Design review of a nanobody against putative septation protein SpoVG

The target was the putative septation protein SpoVG from Oscillospiraceae, possibly just one domain of it.

Target sequence: MATKKANNASQSKIPVSAKIDRMIERENATVKAYASVNIGGAFVIKDIAVVDGQKGMFARMPFRSYKTGSGETKYSDIAFALTDEARQSLNDAVLGAYREAMEESEDELPDEYESPAQKM

The site lay along an acidic helical stretch of the target, from about Gly96 to Asp107, and extended onto nearby strands and loops bearing Met23, Glu25, Glu27, Asp52 and Met57.

Starting nanobody: EVQLVESGGGLVQAGGSLRLSCAASGRTFIIVSVGWFRQAPGKERTFVARIYLYSGKTYYADSVKGRFTISRDNAKNTVYLQMNSLKPEDTAIYYCAAFVPRSIRRFSDYWGQGTQVTVSS

Modelled complex:
């Protein structure tokens, strides 16, 4: 099957920016943070999770759960990207904001190995 | 869950150059920064250089500024230390370390086995 990127004339460069709204403090939590994205300066999607999955980290769109007539639990995204390019742009923005926040957090910690005056 | 392997060490004359490599495997996507450290015989391990993998921001010990350059190739999960204008006092075992978040304020460190660098006069 051919990829879908060849017909992406609608590959609009809708600006997507993200910010981390809160970090999850609990060690080893699968959800590491919650983020919001600003789409085109016009819309905000909140409650996007930063998830530490087995194949890598990703942004998970907000969803709701519901029961089917048979009692099965199903999930439905409340918001989602319509194109692969939009999905990747959103994912990259959210993960970039998260990684930047973690770099800042590490950089602010005392580093017992990194001392201008030797050891502290 | 993260493994590091150093390579590129060896014997070199003063004024020479070496490039060390630190190859990461395992859950490499969670690594926030990588640092190089060195330990001369009978001395404590000291900081050499650090790079933040997302931003590319770098830090150097004063003793190596202008001579050493840390860089990254995220596609290869590898960090490099280019060492130029080497001096006998650079002789040490060089270790790389990866720093991985446990939470926003706590990091775990993973270390490689070390690679010997010997600079002769």

Numbering runs sequentially along each chain, not by an antibody scheme. All structures, and every verdict on binding, came from computation rather than measurement. Each mutant was made from the best design so far, called the parent, and compared with it.

The first mutant had tyrosine in place of Phe29 and leucine in place of Arg50. Phe29, in CDR1, had rested on the target's Gly56 and Met57 and made a backbone hydrogen bond to Arg99; Arg50, in CDR2, only grazed target Glu106. Together the mutations conferred diminished predicted binding. Tyr29 kept only Met57, and Leu50 found no steady partner. Losing positive charge beside an acidic helix may have contributed.

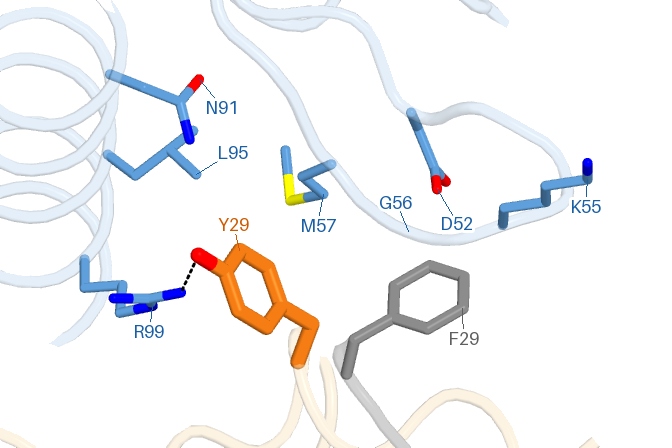
Tyrosine in place of Phe29 near target Gly56, Met57 and Arg99, with the old side chain gray, the new one orange and target residues blue, as in all close-ups. These views use one predicted model apiece and draw its polar contacts as dashes; the text follows the consensus of the predictions, so the two can differ.

Next came glycine in place of Arg50 and serine in place of Arg102, a CDR3 residue salt-bridged to target Glu27. The modelled interaction lost a great deal of strength, and no reliable pose emerged. Removing positive charges that faced glutamates was a plausible cause.

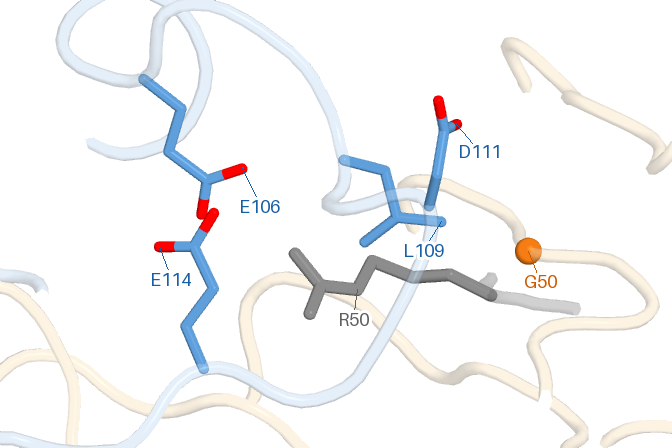
Glycine in place of Arg50, near target Glu106 and Leu109.

Another mutant had arginine in place of Tyr52 and phenylalanine in place of Tyr54, both in CDR2. Tyr52 had lain against target Glu103, Glu106 and Asp107, hydrogen-bonding to the last, and Tyr54 against Gly96, Arg99 and Glu100. The predicted hold was weaker. Arg52 formed salt bridges with Glu106 and Asp107, but Phe54 left Gly96, the pose shifted, and the binder's Arg105 lost its salt bridge to target Glu25. The shift may have outweighed the new charge pairing.

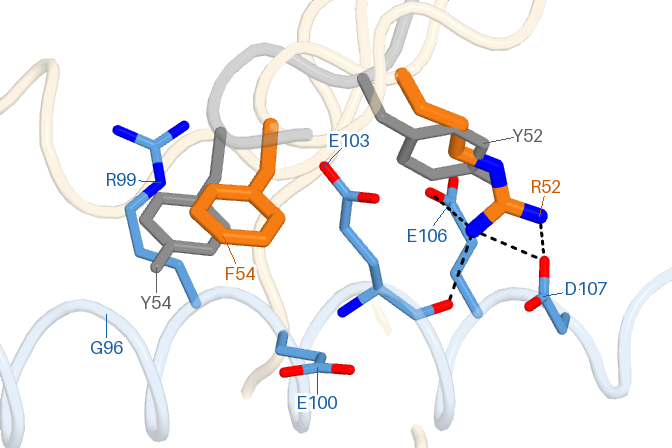
Arginine in place of Tyr52 and phenylalanine in place of Tyr54, along the target helix from Gly96 to Asp107.

Aspartate in place of Arg27, aspartate in place of Ser55 and tryptophan in place of Phe99 came together. On the target, Arg27 had paired with Asp52, Ser55 had hydrogen-bonded to Glu103, and Phe99 had brushed Glu106. Computed binding greatly underperformed the parent's, with no trustworthy pose. The new carboxylates probably faced repulsion from their acidic neighbors.

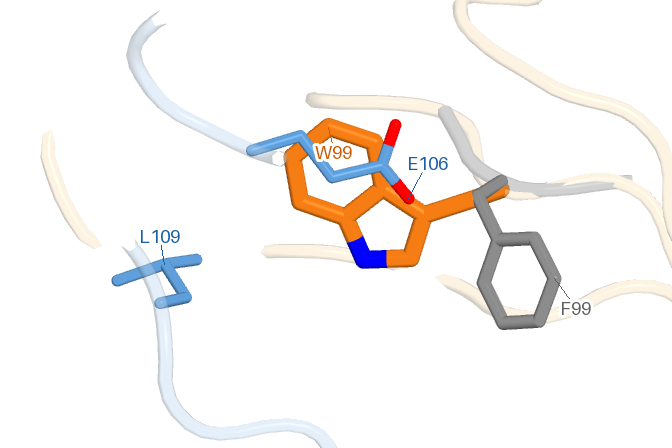
Tryptophan in place of Phe99, laid onto the parent's pose near target Glu106 and Leu109.

Lysine in place of Ser55, the partner of target Glu103, was paired with glycine in place of Ser103, which lightly touched target Glu25, Glu27 and Met102. The pair conferred sharply diminished predicted binding and left the pose uncertain. Position 55 may have needed a small hydrogen-bonding group more than a charge, though glycine could also have loosened CDR3.

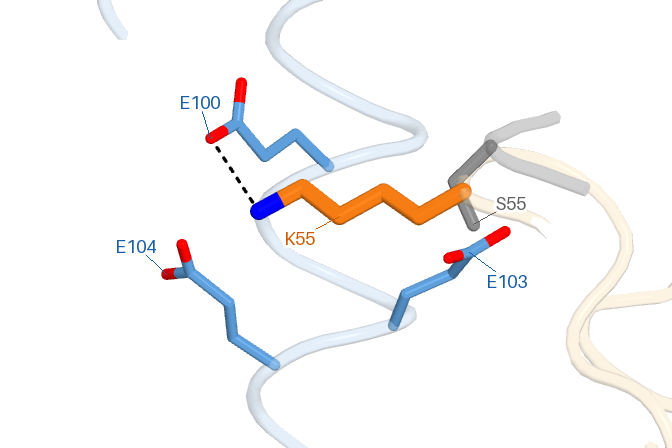
Lysine in place of Ser55, near target Glu100, Glu103 and Glu104.

The next mutant had lysine in place of Tyr52, alanine in place of Pro101 and proline in place of Ile104. Tyr52 sat on the acidic helix, Pro101 on target Met102, and Ile104 on target Met23 and Glu25, with a backbone hydrogen bond to Ser105. The modelled interaction gained strength, and this became the parent. Lys52 formed salt bridges with Glu106 and Asp107, Ala101 scarcely reached Met102, and Pro104 kept the packing without the hydrogen bond. Charge pairing or a stiffer CDR3 may have helped, but arginine had made the same bridges in a losing mutant, so they were no guarantee.

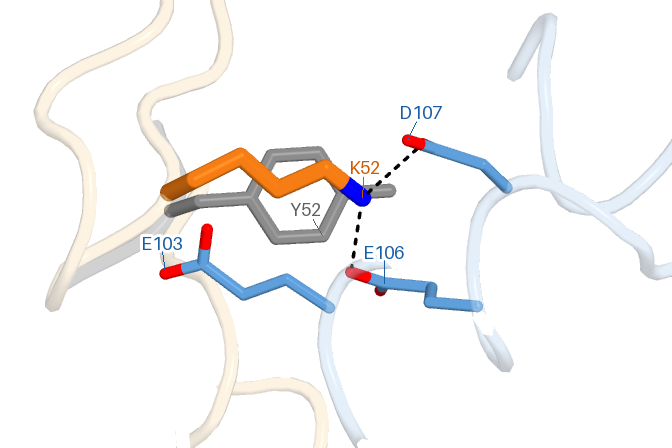
Lysine in place of Tyr52, near target Glu103, Glu106 and Asp107.

Isoleucine in place of Tyr54 accompanied serine in place of Arg102; the old residues had touched the target's Gly96, Arg99 and Glu100, and its Glu27, respectively. The predicted hold was much weaker. Ile54 lost Gly96, as phenylalanine had, while Ser102 traded Glu27 for a backbone hydrogen bond to target Lys32. Tyrosine's full reach may have mattered.

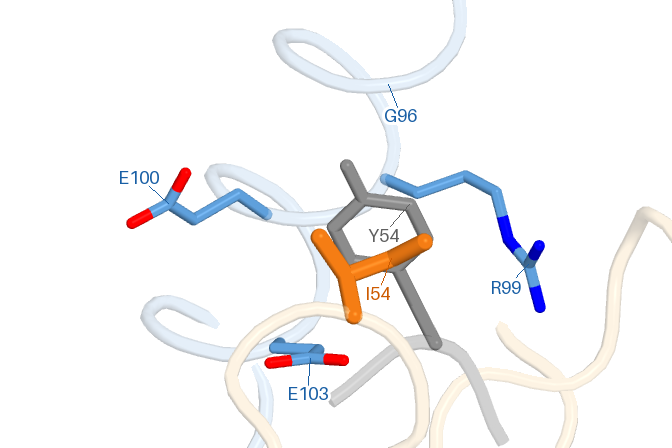
Isoleucine in place of Tyr54, near target Gly96, Arg99, Glu100 and Glu103.

Then came asparagine in place of Val32, a CDR1 residue nestled against target Met102, Glu103 and Glu106, and tyrosine in place of Arg102, beside target Glu27. Computed binding fell far below the parent's, and no dependable pose was found. A polar amide may have suited the methionine poorly.

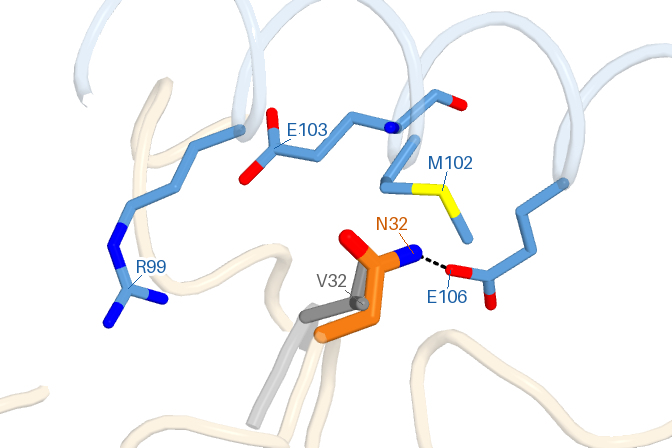
Asparagine in place of Val32, near target Met102, Glu103 and Glu106.

Asparagine in place of both Arg27 and Arg105 altered the salt-bridge partners of target Asp52 and Glu25. This conferred greatly diminished predicted binding. Asn27 had no steady contact, and Asn105 made only a hydrogen bond to Glu25, suggesting that neutral amides were poor substitutes for charge.

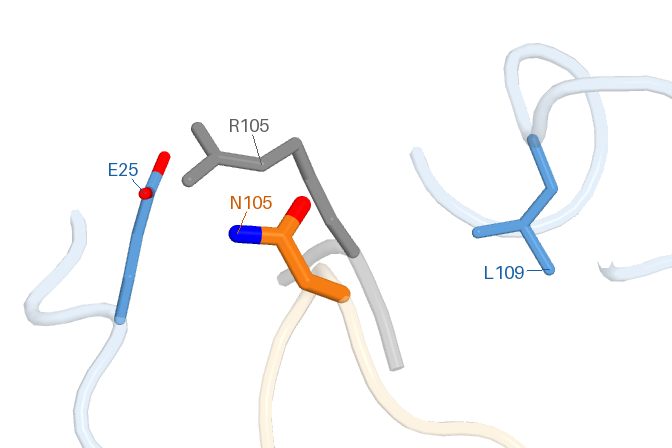
Asparagine in place of Arg105, near target Glu25 and Leu109.

Another mutant carried histidine in place of Val32, serine in place of Tyr54 and methionine in place of Tyr59. The first two had packed along the target helix, and Tyr59 had hydrogen-bonded to its Asp107. The modelled interaction weakened severely, without a credible pose. Crowding at 32 or lost contacts at 54 and 59 could each have been responsible.

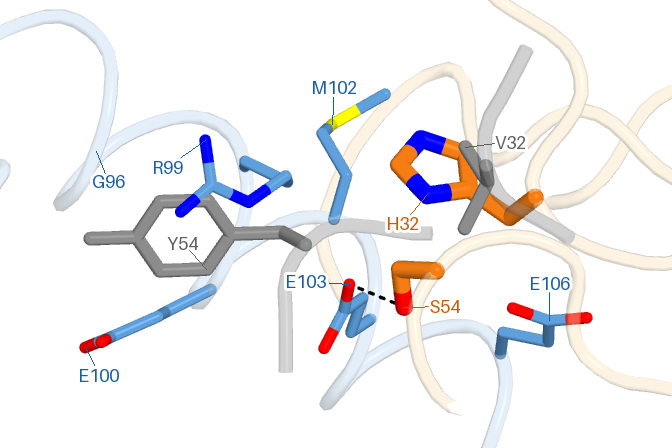
Histidine in place of Val32 and serine in place of Tyr54, along the target helix from Gly96 to Glu106.

Phenylalanine in place of Arg50, lysine in place of Leu53 and serine in place of Tyr54 changed CDR2. In this parent, Arg50 formed a salt bridge with target Glu106, Leu53 skimmed Glu103, and Tyr54 covered Gly96, Arg99 and Glu100. The predicted hold was far weaker, and the binder could not be placed reliably. Losing both the bridge and the ring probably cost more than the lysine could supply.

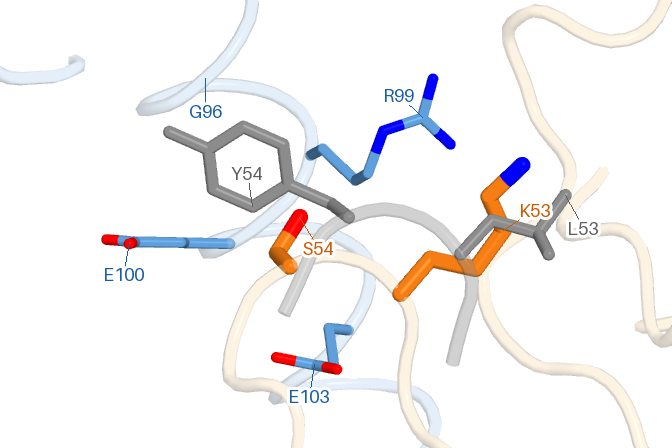
Lysine in place of Leu53 and serine in place of Tyr54, near target Gly96, Arg99, Glu100 and Glu103.

Methionine in place of Phe29, which lay on target Met57, was combined with asparagine in place of Val32, beside target Met102, Glu103 and Glu106. The mutant underperformed the parent in computed binding. Met29 left Met57 and only grazed Arg99, although Asn32 gained a hydrogen bond to Glu106. That bond apparently did not repay the lost nonpolar contact.

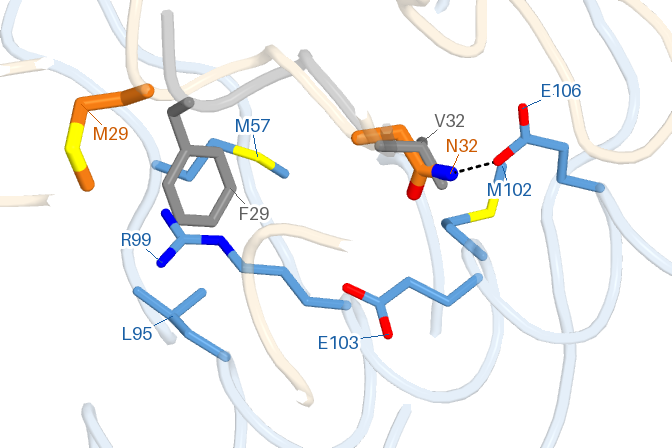
Methionine in place of Phe29 and asparagine in place of Val32, near target Met57, Arg99, Met102 and Glu106.

Valine in place of Ser103 and isoleucine in place of Asp109 changed CDR3. Ser103 had brushed target Glu25, Glu27 and Met102; Asp109 had no steady contact. The pair conferred improved predicted binding and was carried forward. Val103 settled against target Glu25, Arg26 and Glu27, and Pro104 reached Met102, although the binder's Arg106 lost its bridge to Glu27. Ile109 found no partner. Better loop packing, less negative charge, or both may have helped.

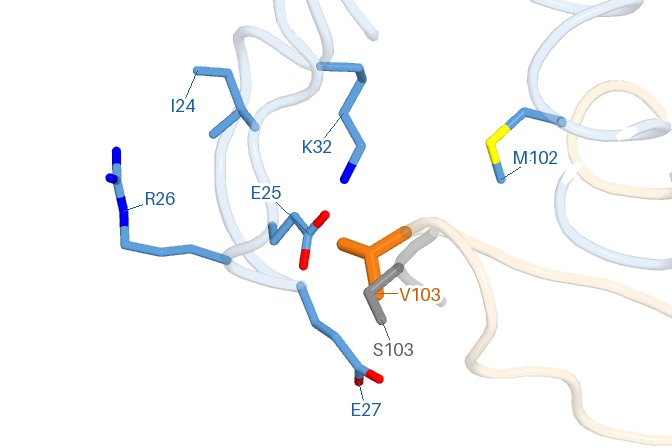
Valine in place of Ser103, near target Glu25, Arg26, Glu27 and Met102.

Next were threonine in place of Val32, asparagine in place of Phe107 and tyrosine in place of Ile109. Val32 had touched target Met102, Glu103 and Glu106, Phe107 had covered Glu106 and Leu109, and Ile109 was free. The modelled interaction lost much of its strength. Tyr109 reached target Pro116, but Asn107 barely met its partners, and both Thr32 and Lys52 lost Glu106. Stripping nonpolar packing from around that glutamate was a likely cause.

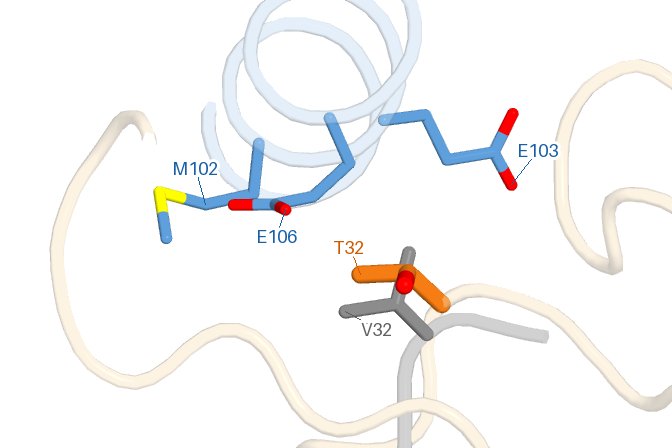
Threonine in place of Val32, near target Met102, Glu103 and Glu106.

Serine in place of Phe99, which grazed target Glu106, came with threonine in place of Arg102, whose backbone bonded to target Lys32. The predicted hold was essentially unchanged, and the parent was kept. Ser99 hydrogen-bonded to target Glu106 and Tyr113, Thr102 made only glancing contacts, and Arg106 regained its bridge to Glu27. Gains and losses may have balanced, so Arg102 did not appear indispensable.

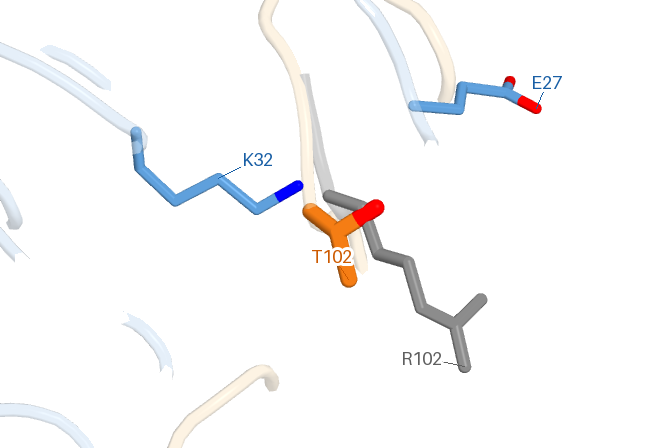
Threonine in place of Arg102, near target Glu27 and Lys32.

Phenylalanine in place of Ile30, a CDR1 residue with no steady contact, was paired with lysine in place of Arg106, which barely reached target Glu27. The mutant outperformed the parent in computed binding and replaced it. Phe30 packed against target Lys32, Asp52 and Met57, and Phe29 gained Tyr98, while Lys106 remained marginal. The added aromatic packing was the likelier explanation, though it was not tested alone.

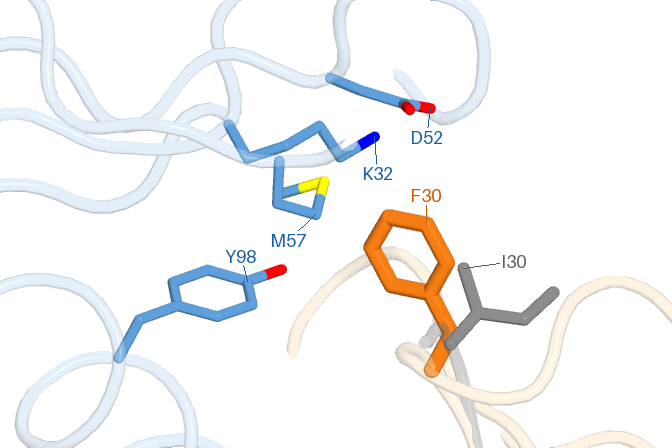
Phenylalanine in place of Ile30, near target Lys32, Asp52, Met57 and Tyr98.

That mutant was the best design overall, predicted to bind far better than the start, with a confidently modelled interface. It carried the mutations to Phe30, Lys52, Ala101, Val103, Pro104, Lys106 and Ile109.

Final nanobody: EVQLVESGGGLVQAGGSLRLSCAASGRTFFIVSVGWFRQAPGKERTFVARIKLYSGKTYYADSVKGRFTISRDNAKNTVYLQMNSLKPEDTAIYYCAAFVARVPRKFSIYWGQGTQVTVSS

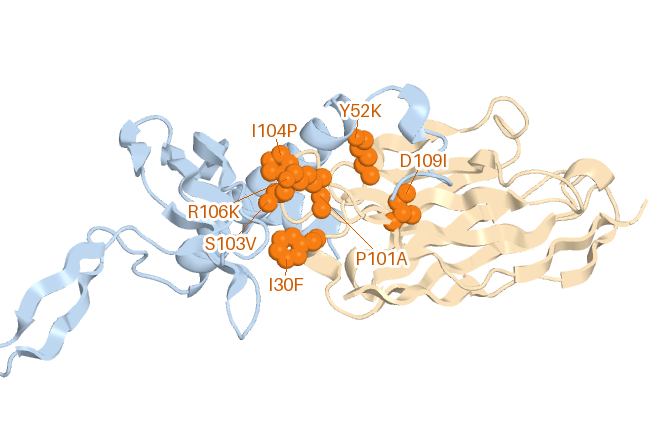
The final complex, with the target pale blue, the binder pale orange and side chains that differ from the start as orange spheres.

Mutations always came in groups, so each position's role remained an inference. The predictions favored positive side chains facing the target's acids: the binder's Arg50 at Glu106, Lys52 at Glu106 and Asp107, and Arg105 at Glu25 and Glu108. They favored small hydroxyl groups at binder positions 33 and 55, bonding to target Glu106 and Glu103, and tyrosine at 54 over Gly96, Arg99 and Glu100. Nonpolar packing completed the interface, with the binder's Phe29 and Phe30 around target Met57, Val32 and Pro104 on Met102, Val103 against the Glu25 loop, and Phe107 on Leu109.

The predictions disfavored mutants that added acids near this site, removed the charge at binder positions 27, 50 or 105, replaced Phe29, Tyr54 or Ser55, or put polar residues at 32 or 107. Positive charge appeared to help only where the side chain also fitted and the surrounding packing survived.